Scientist: The target is an SprT-like family protein from Kitasatospora.

Target sequence: MTGNVVLNPEGPYFLRRKVARLLPDAARTVERHMRETLPPTTVRLAHPSEFGPAVLAAADASASLWRTTLVNTLHRRLARDAQGLTVPTHDGGALVLLHIAAVRDPDQLHTVLIHELVHAVQMGRPSIAANALARTRHALGNEHRNRRWLADHDASVDRDEDEAYRIEHLLCVA

Starting binder: MDGYFKFTPAQQEVRERLLRRLEAYRAEGSPDARREAERLSEEIFEIRRENHRRRRQAFLLEEAFLLGDADR

Predicted complex (target, then binder):
């Protein structure tokens, strides 16, 4: 829990305690393996309805009520299947959202943490966080990005996901 | 979207079967067993990667539909 990673104090005490026990070693393991440091990272337990608002708050983004509602609906639907999500924060850090049900499953929690902490490290790389924030602002109608930029961004995200799944596999399956 | 998606029960069963086989080959340790373990390890990785790719594409399609994306 020292260094650049903190656990947000929100959420049920016993679940936060589980995460707090795993988080320091998971963060050290990811940084050691990748040979990169985590940016300032907040880990937060979240219910499905909190994912959308948290993503918007992290980006310091505003939108019409209608677009905000749609983005929140999309993230609520995402959260039905998602165990975690990592997004950049507007202030140069990362926010890791852990689905509260995933925290209850101790066999999966470590794996989800490793995976999401890889993404947090990636958010510290040149342009990765800025592009992710631009993509969010584009979805909200606050910033225009053309089709080529969106395709290039999607390819970049695919490469980052491949890296995260590969590292998770090496650290958790091997 | 940098999420972690849970498996369906059927996918989880396939994954667990492959992990058991992987463990068995690693315990054997012969050169042939190591090659099979590596192949199985890659197959396990690909299952997770493909599940994510499908879920991400579904999310992006729904986003474009609901938000009436003017950039299409």

Colleague: All the structures and binding outcomes here are computed predictions, not measurements.

Scientist: The first trial is L66I, in the binder's second helix, where the leucine rests on target L74. Does it make a weaker binder?

Colleague: No, predicted binding is about the same, so the starting design remains the baseline. Isoleucine touches target L70 instead, apparently trading one hydrophobic contact for another.

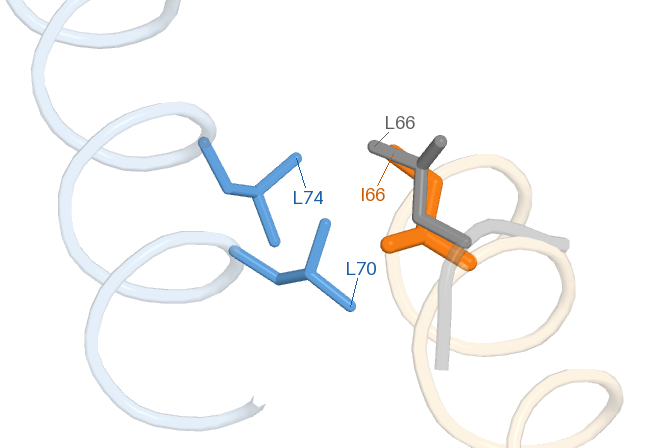
Binder L66I near target L70 and L74, with the old side chain gray, the new one orange and target residues blue. The close-ups each come from a single predicted structure, whose polar contacts are dashed; the discussion ignores those that don't recur across predictions.

Scientist: R56, on the same helix, forms salt bridges with target D154 and D158 and lies against V157. What do you predict for R56Y?

Colleague: Probably much stronger engagement, and this becomes the baseline. Tyrosine hydrogen-bonds to D154 and stays against V157, where its ring may cover the nonpolar surface better. Binder D2 also gains a backbone hydrogen bond with target T86, so some of the benefit may be indirect.

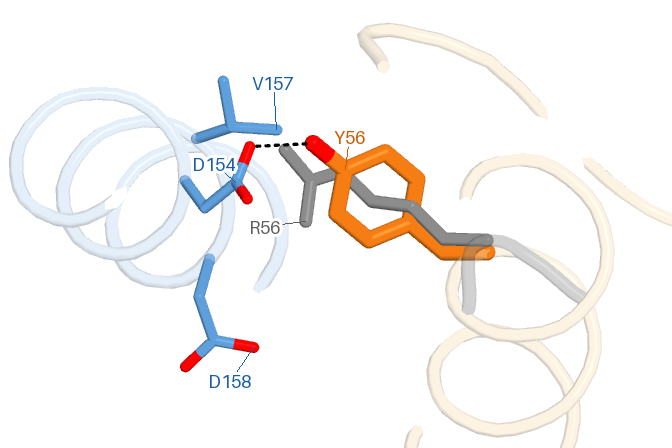
Binder R56Y with target D154, V157 and D158.

Scientist: Next come M1L, E62I and A70L together. The binder's terminal M1 touches target L78 and L85, helical E62 touches L74 and pairs with R77, and A70, in a loop, touches W66. How would you characterise the effect?

Colleague: Very unfavourable in the prediction, so the baseline stays. L1 keeps the methionine's partners, but I62 loses the salt bridge and L70 finds no stable contact. Either loss could matter, though the substitutions can't be judged separately.

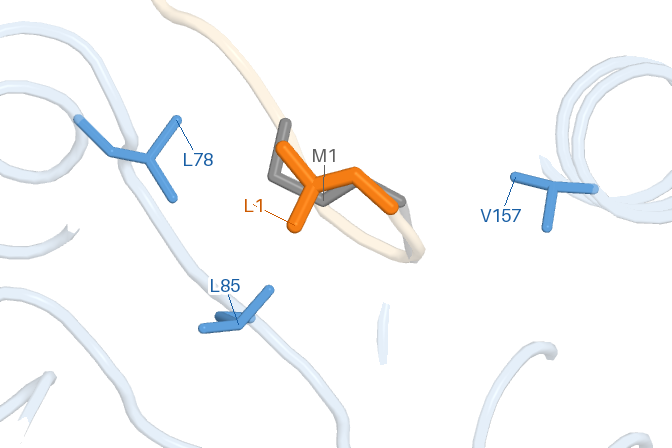
Binder M1L with target L78, L85 and V157.

Scientist: Binder L67, late in the second helix, sits against target R67, L70, V71 and A139, with a backbone hydrogen bond to R67. What does L67N do to affinity?

Colleague: It reduces predicted affinity and is dropped. Asparagine hydrogen-bonds to target R67 but gives up the packing. A small polar amide probably suits this largely hydrophobic patch poorly.

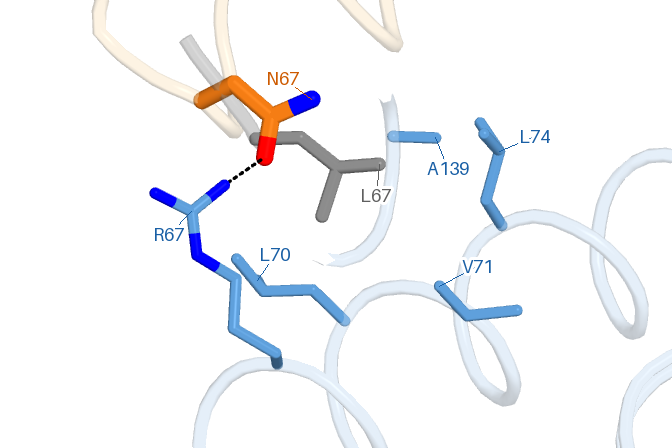
Binder L67N with target R67, L70, V71, L74 and A139.

Scientist: F45, in the binder's second helix, lies on target Y165, R166 and H169. If F45Y were built, would it beat the baseline?

Colleague: Probably not; they're predicted to be about even, and the baseline stands. The ring keeps the same neighbours, and the added hydroxyl gains no hydrogen bond.

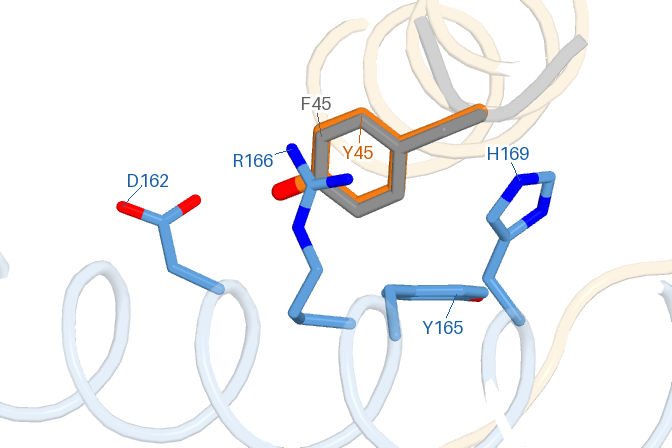
Binder F45Y with target D162, Y165, R166 and H169.

Scientist: One turn along, binder R49 makes salt bridges with target D158 and D162. If we make R49K, do we lose affinity?

Colleague: Yes, predicted affinity falls sharply, so arginine stays. Lysine holds D162 but loses D158. Arginine's broad guanidinium group can probably span both carboxylates in a way that lysine's compact amino group cannot.

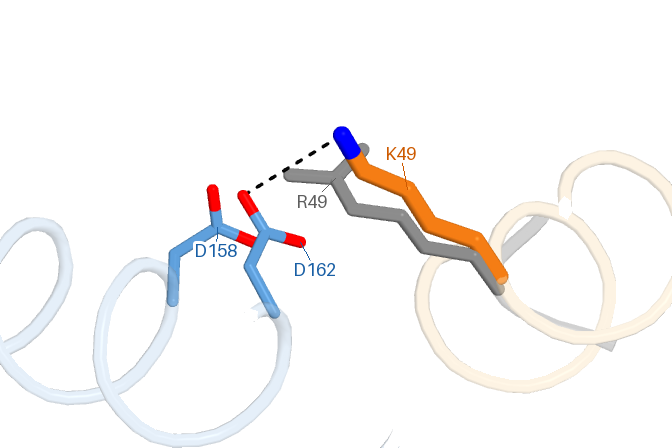
Binder R49K with target D158 and D162.

Scientist: I44, on that helix too, contacts target H169. Does I44L weaken the binder?

Colleague: No, modelled binding is essentially unchanged, as is the baseline. Leucine only grazes H169, which suggests that this contact contributes little.

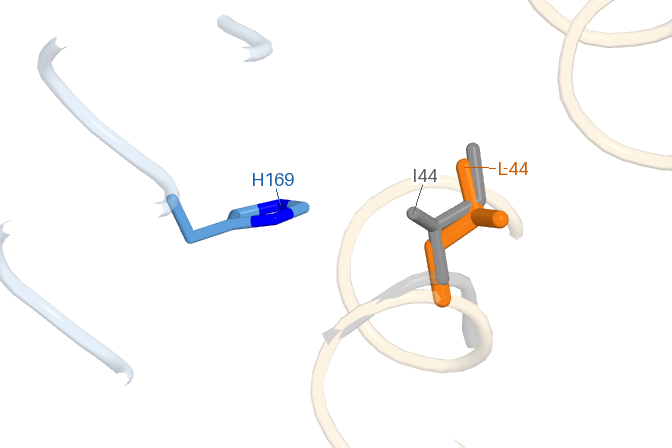
Binder I44L with target H169.

Scientist: Further down the helix, binder F59 covers target L74 and L78. What's your prediction for F59Y?

Colleague: Probably no real change in engagement, so we keep phenylalanine. Tyrosine covers the same leucines, and the ring they share seems to be what counts.

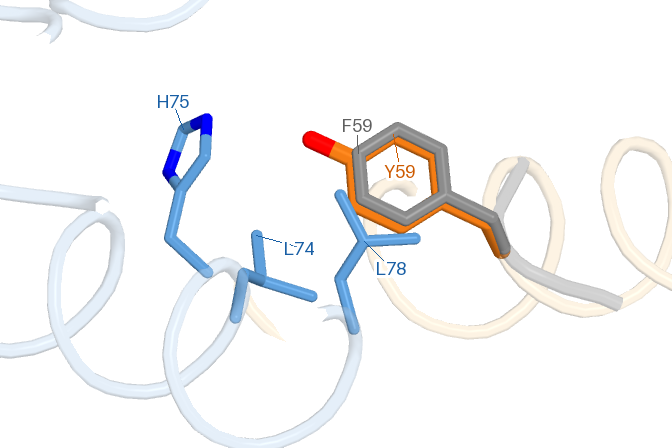
Binder F59Y with target L74, H75 and L78.

Scientist: Now R48Y, E63M and L67E, all in the binder's second helix. R48 leans on target Y165, E63 touches L74 and pairs with R135, and L67 occupies the patch around target V71. How do they affect binding?

Colleague: Predicted binding suffers badly, and none is kept. The variant has no reliable placement on the target, so its contacts can't be read. Removing a salt bridge and putting a charge on a hydrophobic patch are plausible causes, but no single substitution can be blamed.

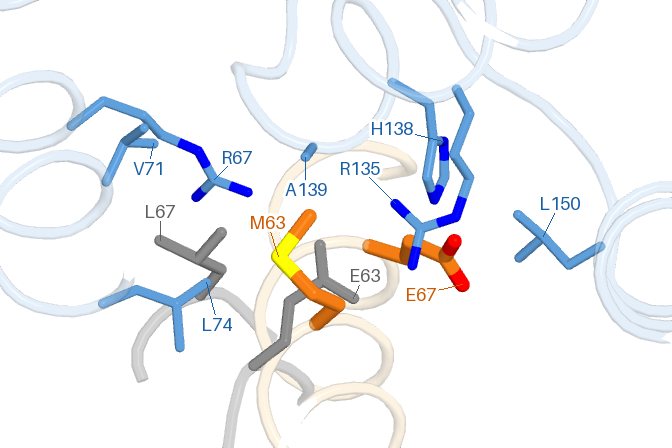
Binder L67E and E63M, overlaid on the baseline's pose, with target R67, V71, L74, R135, H138, A139 and L150.

Scientist: Back to binder F45, against target Y165, R166 and H169. What does F45M do to affinity?

Colleague: It lowers predicted affinity, so the baseline holds. Methionine reaches R166 and H169 but not Y165, and binder Y4 also loses its packing against Y165 and E168. Since tyrosine is tolerated at 45, the site seems to prefer a flat aromatic ring to a flexible chain.

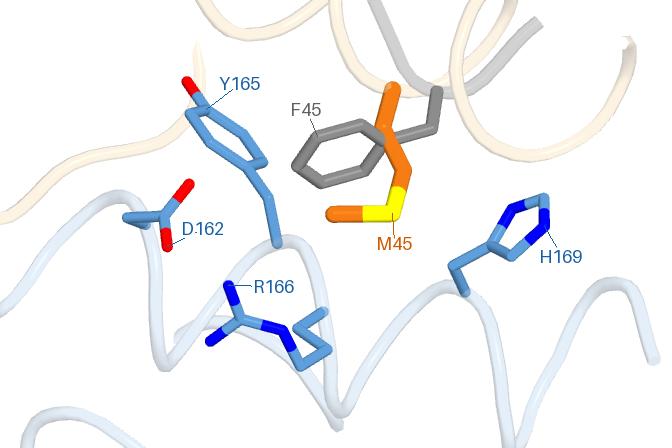
Binder F45M with target D162, Y165, R166 and H169.

Scientist: In mid-helix, binder H52 touches target E161 and Y165 and hydrogen-bonds to the latter. Would an H52P variant outdo the baseline?

Colleague: Probably not; it's predicted to fall short and is set aside. Proline still touches Y165 but loses the hydrogen bond and the E161 contact. Lacking a backbone NH, it may also distort the helix.

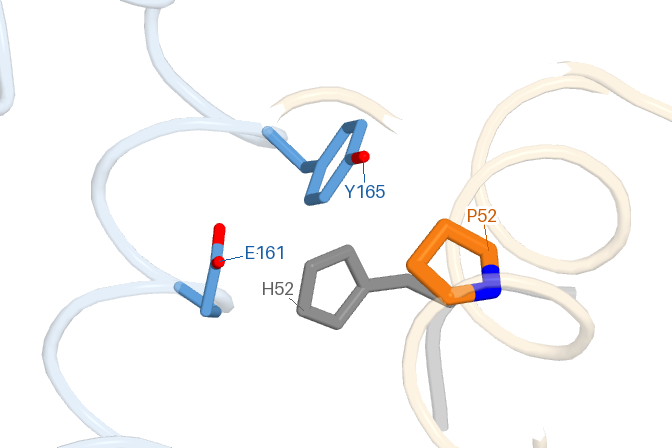
Binder H52P with target E161 and Y165.

Scientist: D2, in the binder's short strand, pairs its backbone with target T86, touches H119 and M123, and hydrogen-bonds to H119 and E161. It also sits near the negative charges of D160 and E161. Do we lose affinity with D2Y?

Colleague: No, we gain predicted affinity, and this is the new baseline. Tyrosine keeps the T86 pairing and the packing on H119 and M123, reaches V157, and hydrogen-bonds to D160. It probably helps by removing charge repulsion while filling more space.

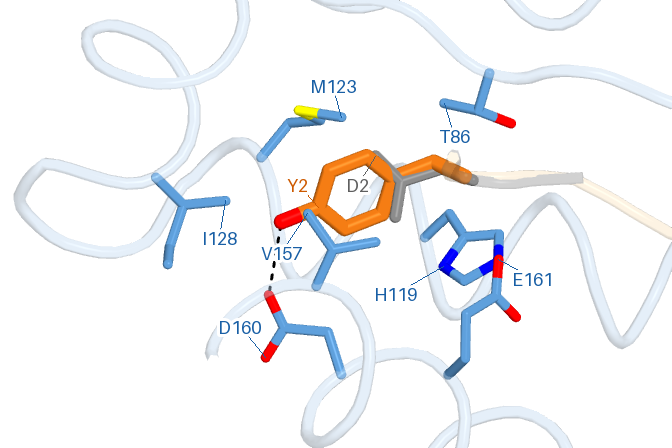
Binder D2Y with target T86, H119, M123, I128, V157, D160 and E161.

Scientist: On this baseline, binder F59 still lies over target L74 and L78. Does F59Y make a weaker binder here?

Colleague: No, predicted binding is again about level, and the substitution isn't adopted. Both leucines stay covered, so the hydroxyl appears to add nothing in either background.

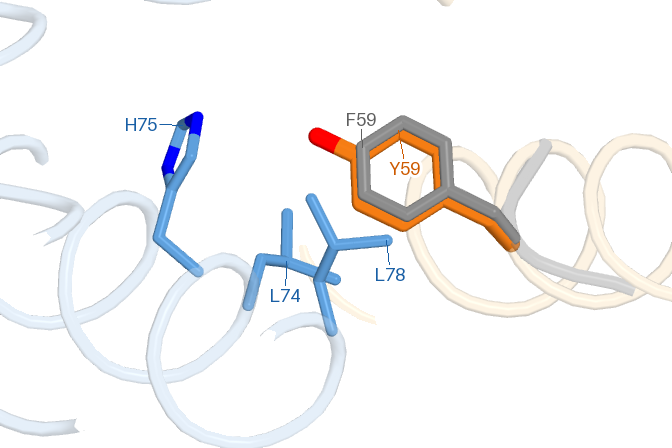
Binder F59Y with target L74, H75 and L78.

Scientist: Binder L66 rests on target L74 near the end of the helix. What do you expect from L66F?

Colleague: Probably much the same engagement, leaving the baseline in place. Phenylalanine also touches L74 and finds no further partner. With isoleucine tolerated too, this position seems indifferent to hydrophobic shape.

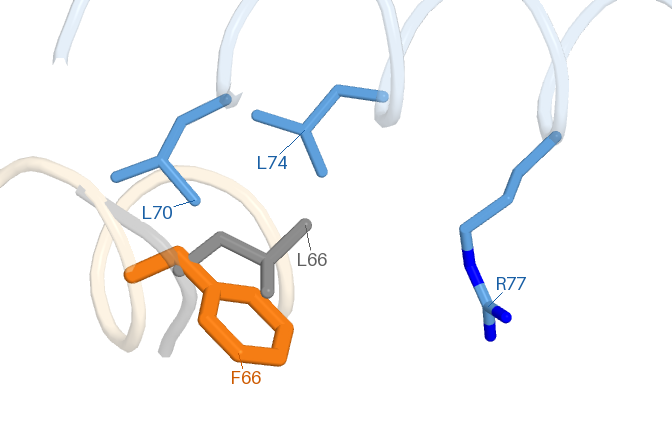
Binder L66F with target L70, L74 and R77.

Scientist: Now G3V and Y4N in the binder's strand, with F45Y in the helix. G3 makes backbone hydrogen bonds to target H115, H119 and E161. Y4 pairs its backbone with Q83 and G84, packs against Q83, T111, V112, H115, Y165 and E168, and hydrogen-bonds to E116 and E168. F45 lies on Y165, R166 and H169. What is the combined effect?

Colleague: Favourable: predicted binding improves, and all three enter the baseline. V3 exchanges the glycine's hydrogen bonds for hydrophobic contact with target L78 and L85. N4 sheds much of the tyrosine's packing but keeps the backbone pairing and hydrogen-bonds to Q83 and E116. Y45 keeps the same neighbours. F45Y alone was neutral on an earlier baseline, so the strand substitutions are the likelier source, though their shares can't be separated.

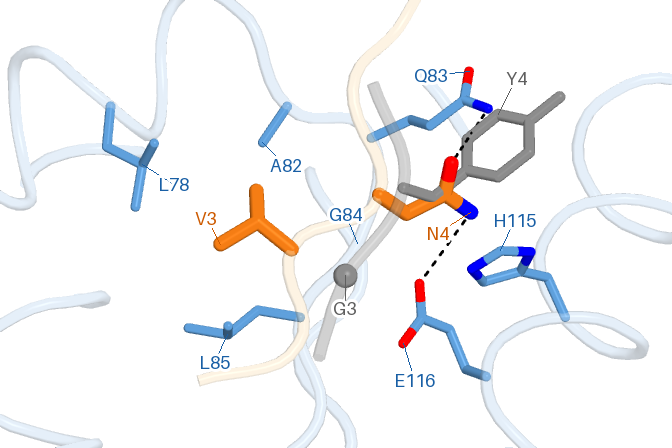
Binder Y4N and G3V with target L78, A82, Q83, G84, L85, H115 and E116.

Scientist: Which design is best overall?

Colleague: That last one, with D2Y, G3V, Y4N, F45Y and R56Y. It is predicted to bind far better than the start, with a confidently modelled interface.

Final binder: MYVNFKFTPAQQEVRERLLRRLEAYRAEGSPDARREAERLSEEIYEIRRENHRRRYQAFLLEEAFLLGDADR

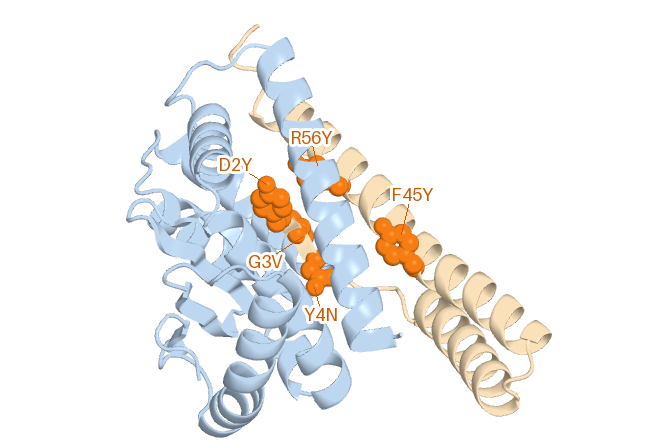
The final complex, with the target pale blue, the binder pale orange and the side chains that differ from the start as orange spheres.

Scientist: So what does this target want from a binder?

Colleague: The predictions favour a short strand paired with target Q83, G84 and T86, plus a long helix spanning acidic and hydrophobic patches. In the strand, they prefer tyrosine to aspartate at binder position 2, beside target D160 and E161. Valine at 3 and asparagine at 4 are supported only in combination.

On the helix, they favour an aromatic ring at 45 against target Y165, arginine at 49 to span D158 and D162, and histidine over proline at 52. Tyrosine is preferred at 56 against target V157, although its hydrogen bond to D154 is absent from the final design. Leucine at 67 suits the patch around target L70 and V71. Positions 44, 59 and 66 tolerate the similar side chains tried.

They argue against lysine at 49, methionine at 45, proline in mid-helix and a polar residue at 67. Binder E62 and E63, paired with target R77 and R135, look worth keeping, though each was replaced only alongside other substitutions.